Nanobody substitutions against a bacterial DUF3892 domain-containing protein

The target is a bacterial DUF3892 domain-containing protein.

Target sequence: MDLRVTCIKKNNSQLAHERIQFIGGVDAEGVRWKISVEEAIEGIAVGKWRFYAHVGGHPFWLVVAVSSLGQKYLKTDHDGEQPVNLLSLRECPPEK

Starting nanobody, numbered sequentially along the chain: EVQLLESGGGEVQPGGSLRLSCAASGFTFRHARMSWYRQAPGKQREWVSTIILFNFTKYAESVKGRFTISRDNAKNTLYLQMSSLRAEDTAVYYCAKGQESEDSDEESAFDYWGQGTLVTVKP

Predicted structure:
């Protein structure tokens, strides 16, 4: 299943690869969804889904990367080590 | 108002099967975090299984390969198909709805609970 990511939710981490807590979007029926980066990575690993984002009008896949300390995180397939393109997405709407 | 109502519990022989149902209302069911928990007599309530958006599923190690969580969005109903049942599966089973801001299967991450349905696996 291929899911378009249109928003992210950030925390206050000084490490860019830890700053993204959630990714989110809207499904084909107009229902908003949001998933933690941890659960998104789990589903990617087992082949449940793939995520992509549009940056500068172009689609890029989200891929799982591993930091120098062995921590898994998400970036686009056109990001370097830091998830700069993924971090450029708008903030997800607040809940309530 | 959120309502969760479990059904399908009963007595079964070891090795048998049961399907539990949880009828849900009062919230957008489609992508909600929904879980089954169970509580055996004299024990703490323990996590069994969770289903999240787009039907991604997770299981406690003790039930992997024997239990299957699923849902029917058209009927707003959560299911737990249990097979290869053992005496240690005897418990009251609860349906729970997770808070929208939570990604945890910790009990505190769930804000609504059903009343439970009893499953008894005969010795």
């Amino acid at each position: 299943m291929d899911l378009r990511v249109t928003c992210i939710k950030k925390n206050n981490s000084q490490l860019a690869h830890e700053r993204i807590q959630f990714i989110g979007g809207v499904d084909a029926e107009g229902v908003r969804w949001k998933i933690s980066v941890e659960e998104a990575i789990e589903g990617i690993a087992v082949g449940k889904w793939r995520f992509y984002a549009h940056v500068g009008g172009h689609p890029f896949w989200l891929v799982v990367a591993v930091s120098s300390l062995g921590q898994k995180y998400l970036k686009t397939d056109h990001d370097g080590e830091q998830p700069v393109n993924l971090l450029s997405l708008r903030e997800c709407p607040p809940e309530k | 108002e959120v309502q969760l109502l479990e059904s399908g519990g009963g007595e079964v022989q070891p090795g048998g099967s049961l399907r539990l149902s949880c009828a849900a209302s009062g919230f957008t069911f489609r992508h909600a975090r929904m879980s089954w928990y169970r509580q055996a007599p004299g024990k703490q309530r323990e996590w069994v299984s969770t289903i999240i958006l787009f039907n991604f599923t997770k299981y406690a190690e003790s039930v992997k390969g024997r239990f299957t969580i699923s849902r029917d969005n058209a009927k707003n109903t959560l299911y737990l198909q249990m097979s290869s049942l053992r005496a240690e599966d005897t418990a009251v089973y609860y349906c729970a709805k997770g808070q929208e801001s939570e990604d945890s299967d910790e009990e505190s991450a769930f804000d609504y609970w059903g009343q439970g349905t009893l499953v008894t696996v005969k010795p």

All structures and changes in binding described here are computed predictions, not measurements.

Design 1. E100L+S101F changes two CDR3 residues of the starting nanobody, which is the current lead. E100 rests against the like-charged target E95, and S101 grazes target F22. In the prediction, this variant seems to bind far less strongly than the current lead, and it is dropped. It has no reliable pose from which to read contacts. Two hydrophobic side chains may suit this charged surface poorly, but their effects cannot be separated.

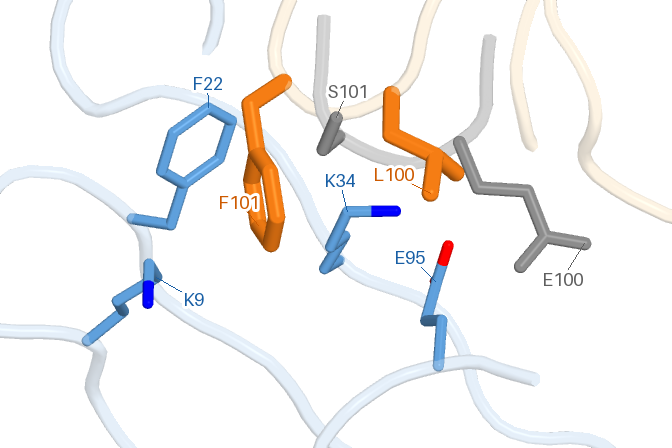
E100L+S101F near target K9, F22, K34 and E95, with old side chains in gray, new ones in orange and target residues in blue. Only one of the repeated predictions is pictured each time, with dashes for its possible hydrogen bonds; the text follows the consensus of the predictions, so the two can differ.

Design 2. F56Q replaces a CDR2 ring that lies against target E42, G43, V46, K48 and W49. Once it is made, the binder is expected to grip far more loosely than the current lead, so F56 stays. The model cannot place the variant with confidence. A flexible, polar glutamine probably cannot cover this helix and its neighboring residues as a flat, nonpolar ring does.

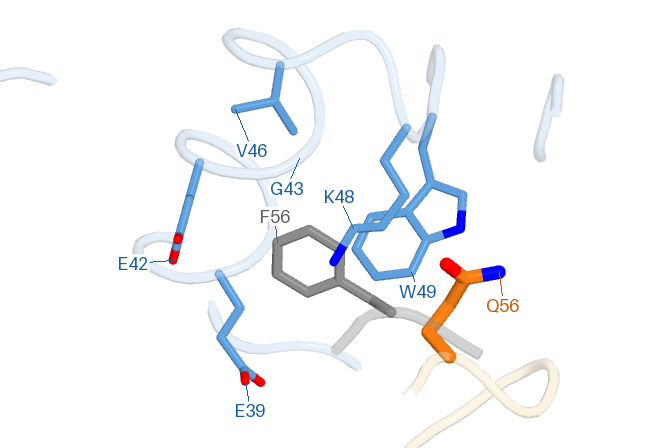
F56Q among target E39, E42, G43, V46, K48 and W49.

Design 3. R33G removes the CDR1 side chain that forms a salt bridge with target E39. After this substitution, predicted affinity is much lower, and R33 is kept. No dependable pose emerges. Loss of the charge pair is the likely cause, though glycine may also loosen the binder's backbone.

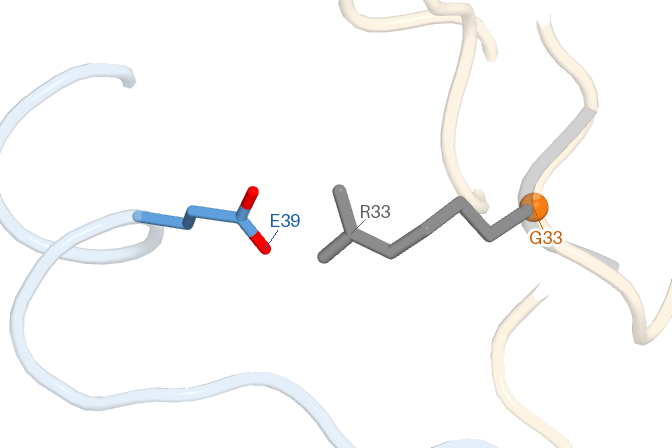
R33G near target E39, with the variant laid onto the earlier design's pose.

Design 4. R30Y alters a CDR1 arginine that forms salt bridges with target D27 and E29 and leans on target V31. As modelled, the variant seems to bind much less strongly than the current lead, and it is set aside. Its placement is uncertain. Tyrosine could offer packing, but it lacks the positive charge that these acidic residues appear to favor.

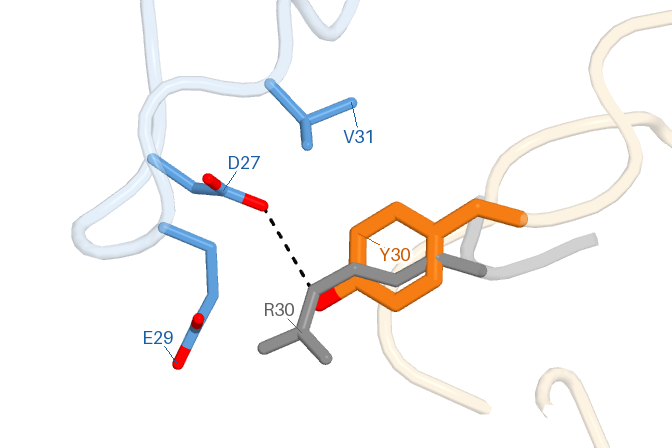
R30Y beside target D27, E29 and V31.

Design 5. R30N+H31Y changes the same arginine and its CDR1 neighbor H31, which hydrogen-bonds to target D27 and sits against target V31 and W33. With both made, the predicted grip is far looser than the current lead's, and neither is kept. The binding geometry is unresolved. Disturbing both partners of target D27 is a plausible cause, though the share of each substitution is unknown.

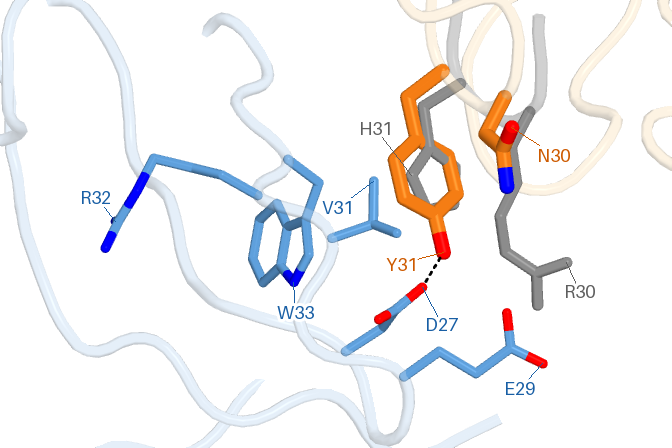
R30N+H31Y with target D27, E29, V31, R32 and W33.

Design 6. S101L changes only the CDR3 serine that brushes target F22. After S101L, computed affinity is much lower, so the current lead stands. There is no trustworthy pose to explain the loss. Since serine makes so little contact, the cost probably comes from adding nonpolar bulk near target K9 and K34.

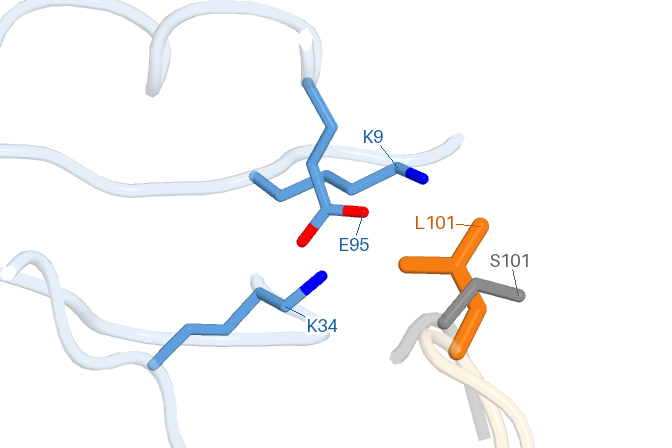
S101L near target K9, K34 and E95.

Design 7. E102S replaces a CDR3 glutamate that has no consistent contact with the target. The variant seems, by prediction, to bind more strongly than the current lead, and it takes over that role. S102 only skims target F22, and binder D103 no longer packs against that ring. These contacts do not explain the gain. One possibility is that removing a charge from the very acidic CDR3 eases repulsion, either within the loop or with the target's acidic residues.

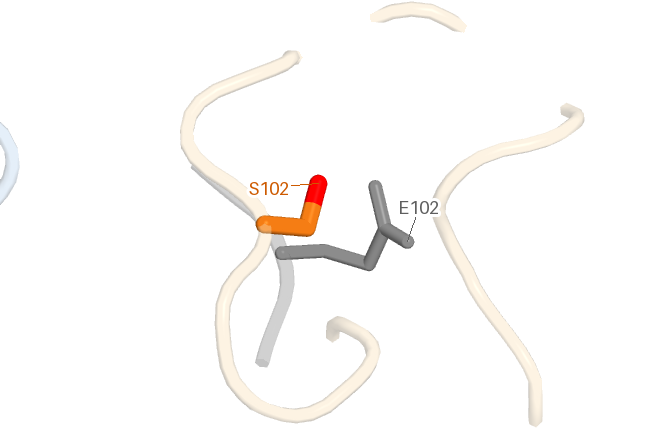
E102S, with no target residue close enough to be drawn.

Design 8. L53A shortens a CDR2 side chain that rests on target W33 and I35 in the current lead. Once it is made, the binder is predicted to grip more tightly, and L53A joins E102S in the current lead. A53 still meets target I35. Elsewhere, binder D103 regains target F22 but loses its hydrogen bond to target S36, and binder R30 loses its salt bridge to target E29. The contacts give no clear reason for the gain, although branched leucine may fit awkwardly against this strand.

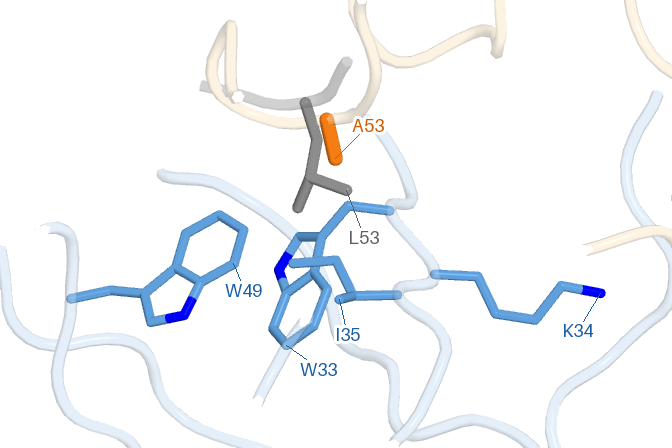
L53A beside target W33, K34, I35 and W49.

Design 9. R30I+F54M changes CDR1 and CDR2 together. R30 pairs with target D27 and touches target V31. F54 nestles among target M1, L3, D27, W33, I35 and W49, with a backbone hydrogen bond to target K48. The modelled variant seems to bind far less strongly than the current lead and is not kept. It finds no convincing pose. Losing a charge pair and losing an aromatic ring could both contribute.

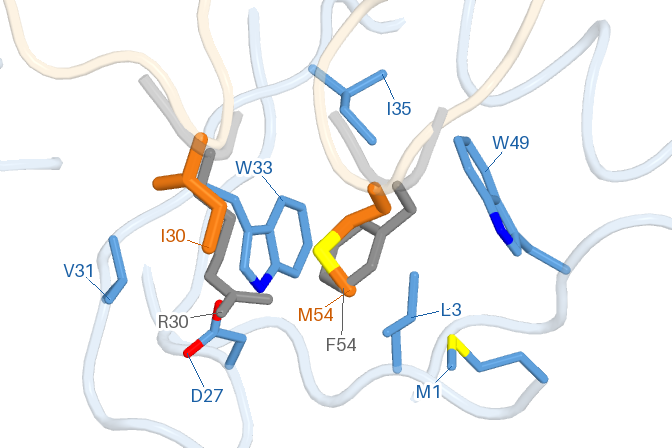
R30I+F54M with target M1, L3, D27, V31, W33, I35 and W49.

Design 10. F54L changes only that CDR2 ring, within the same largely hydrophobic patch. With leucine in place, the binder is expected to hold more loosely than the current lead, so F54 remains. L54 keeps target L3, W33 and W49, but loses M1, D27, I35 and the hydrogen bond to K48. Binder A53 also slips off target I35. A restored salt bridge from binder R30 to target E29 and a new hydrogen bond from binder S101 to target K34 apparently do not compensate. The patch probably needs the breadth of a ring as well as hydrophobicity.

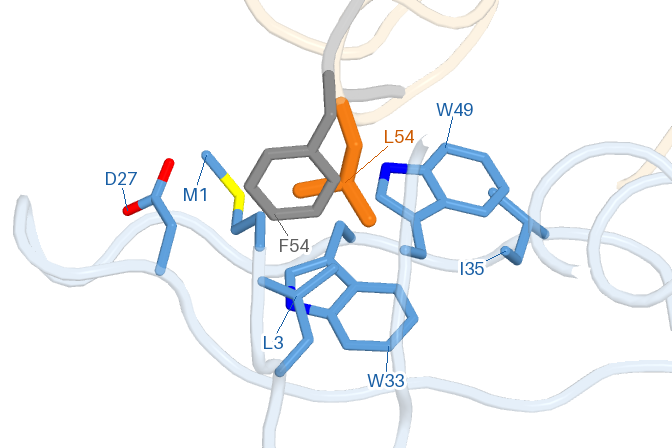
F54L among target M1, L3, D27, W33, I35 and W49.

Design 11. E100N replaces a CDR3 glutamate that now lies against target P94 and E95 and hydrogen-bonds to the latter's backbone. After E100N, predicted affinity is about the same, and the current lead keeps E100. N100 still touches target E95 and makes a backbone hydrogen bond with target K34. One set of polar contacts appears to replace another, suggesting that the negative charge is dispensable here.

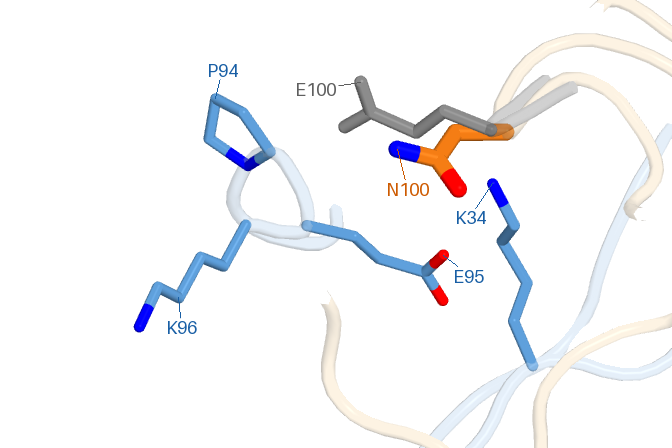
E100N near target K34, P94, E95 and K96.

Design 12. S101M lengthens a CDR3 residue that makes only glancing contact with target K9, Q21, F22 and K34. In the model, this variant seems to bind less strongly than the current lead, and it is dropped. M101 does pack against target K9 and F22, so added contact is no guarantee of improvement. As with leucine, a nonpolar side chain may be a poor neighbor for the target's lysines.

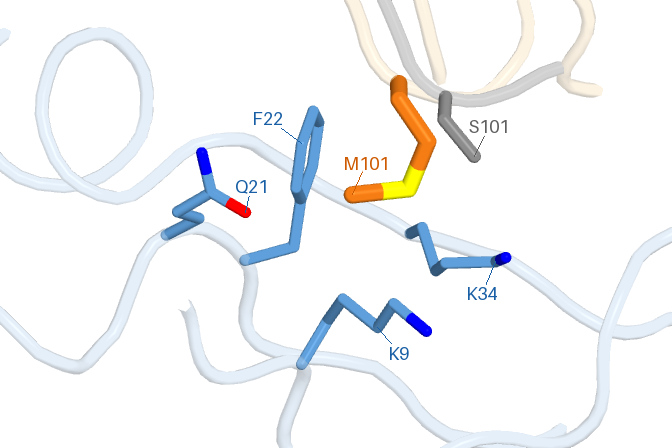
S101M beside target K9, Q21, F22 and K34.

Design 13. T28S removes a methyl group from a CDR1 residue that just reaches target V31. Once it is made, the predicted grip is about as tight as that of the current lead, which retains T28. S28 makes the same faint contact, while binder R30 trades its salt bridge with target D27 for one with target E29. The methyl group probably contributes little at this edge of the interface.

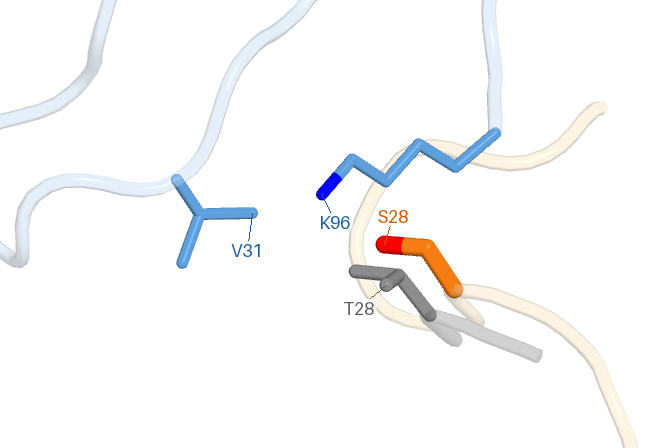
T28S near target V31 and K96.

Design 14. S101D+D105L adds an acid at one CDR3 position and removes one at another. S101 lightly touches target K9, Q21, F22 and K34, while D105 sits near the like-charged target E39. After the pair, computed affinity is higher, and both enter the current lead. D101 rests on target K9 and forms a salt bridge with target K34, while L105 makes no lasting contact. Salt bridges also appear from binder R30 to target E29 and from binder K97 to target E95. Binder I52 gains target I35, and binder D103 leaves target F22. Better charge matching is the likely reason, but neither substitution can be credited alone.

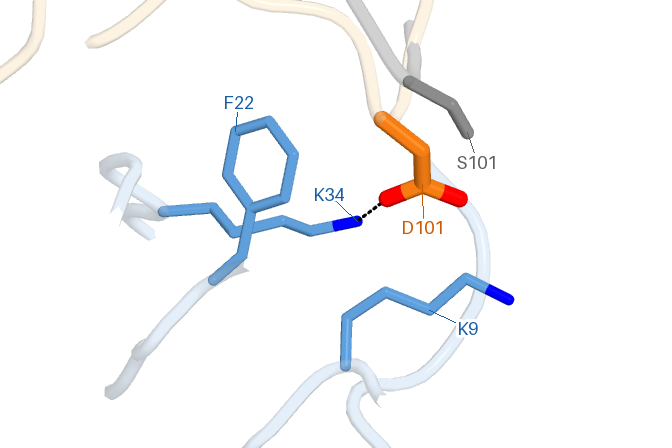
S101D beside target K9, F22 and K34.

Design 15. R33N+D101Q puts neutral amides in CDR1 and CDR3. R33 pairs with target E39, and D101 pairs with target K34 while touching target K9. The variant is predicted to bind far less strongly than the current lead and is discarded. Its position on the target is uncertain. Removing both charge pairs probably explains the loss, and the result for R33G suggests that losing the arginine could be enough.

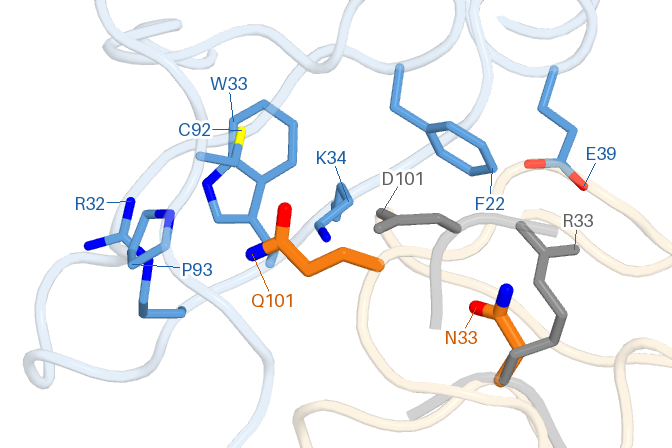
R33N+D101Q laid onto the earlier design's pose, with target residues including F22, W33, K34 and E39.

Design 16. R30K+R33N replaces both CDR1 arginines. R30 bridges target D27 and E29 and lies on target V31, while R33 pairs with target E39. Once both are replaced, the modelled grip is far looser than the current lead's, so the arginines stay. No reliable pose is available. Lysine preserves the charge at position 30, which makes R33N the likelier cause, but neither substitution is tested alone.

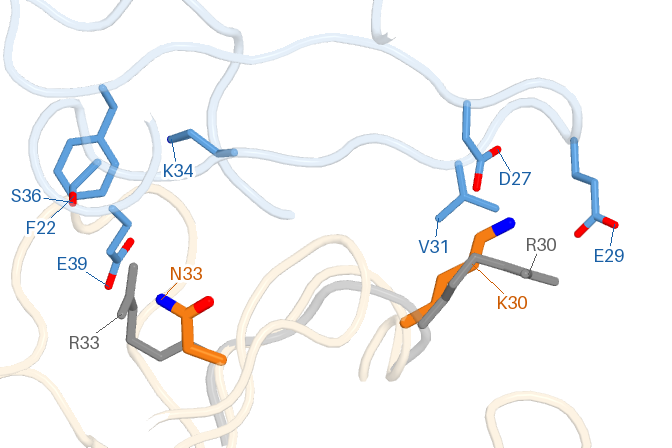
R30K+R33N laid onto the earlier design's pose, with target residues including D27, E29, V31 and E39.

Design 17. A53M extends a CDR2 alanine that now only grazes target W33, K34, I35 and W49. After A53M, expected affinity is about the same, and A53 is retained. M53 packs against target W33, I35, W49 and F51, but binder F54 loses target W49 and binder K97 loses its salt bridge to target E95. The gains and losses may cancel. There appears to be room for a flexible, unbranched side chain, so size alone is unlikely to explain why alanine outranks leucine.

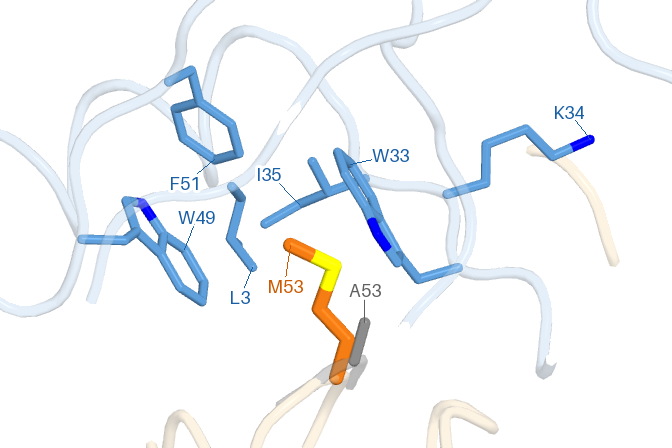
A53M among target L3, W33, K34, I35, W49 and F51.

Design 18. H31Y+A53Q changes CDR1 and CDR2. H31 hydrogen-bonds to target D27 and rests on target V31 and W33, while A53 skims target W33, K34, I35 and W49. By prediction, the variant seems to bind much less strongly than the current lead, and it is not adopted. Y31 keeps only target V31, Q53 scarcely reaches target K34 and W49, and the salt bridge from binder K97 to target E95 disappears. Losing the histidine's contacts may matter, as may placing an amide by a hydrophobic patch, but the two effects are not separated.

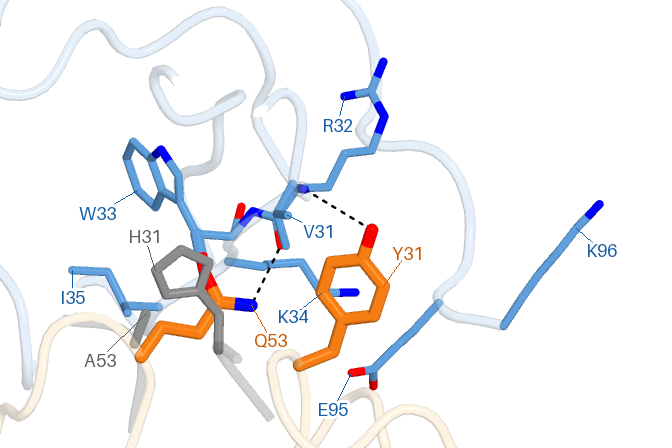
H31Y+A53Q with target residues including V31, W33, K34, I35 and E95.

The best design overall is design 14, which carries L53A+S101D+E102S+D105L. It is predicted to bind far more strongly than the starting nanobody, and its interface is modelled with confidence.

Final sequence: EVQLLESGGGEVQPGGSLRLSCAASGFTFRHARMSWYRQAPGKQREWVSTIIAFNFTKYAESVKGRFTISRDNAKNTLYLQMSSLRAEDTAVYYCAKGQEDSDSLEESAFDYWGQGTLVTVKP

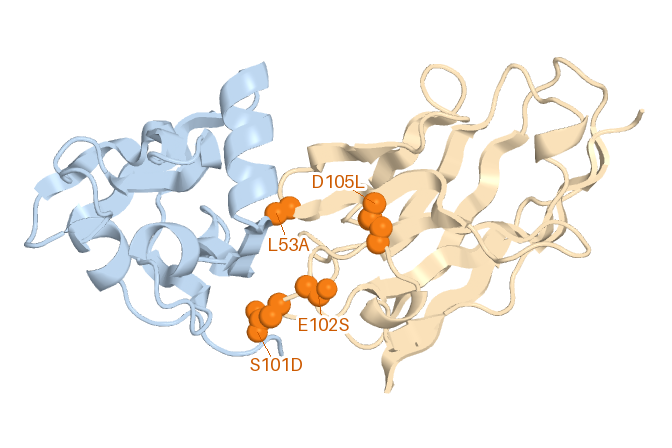
The whole final complex, with the target in pale blue, the binder in pale orange and the side chains that differ from the start as orange spheres.

Against this target, the predictions favor aromatic packing from CDR2 surrounded by matched charges. Binder F54 covers the patch around target M1, L3, W33 and W49, and binder F56 lies against target E42, G43, K48 and W49. Leucine at 54 weakens predicted binding, and glutamine at 56 weakens it greatly. At neighboring binder position 53, alanine is favored over leucine, and methionine does about as well as alanine.

In CDR1, the predictions favor R30 facing target D27 and E29, and R33 facing target E39. Every design that replaces either arginine fares far worse. Binder H31 adds a hydrogen bond to target D27 and looks worth keeping, though it is changed only alongside other residues. Binder I52 and K58 also meet target E39, and binder K97 pairs with target E95, but none of these is tested by substitution.

In CDR3, the placement of charge appears to matter. The favored combination has aspartate at 101, beside target K9 and K34, and neutral residues at 102 and 105, although the changes at 101 and 105 are supported only as a pair. Asparagine at binder position 100 makes little difference, as does serine at 28 in CDR1. The predictions argue against removing the CDR1 arginines, giving up either CDR2 ring, or placing a bulky hydrophobic side chain at binder position 101.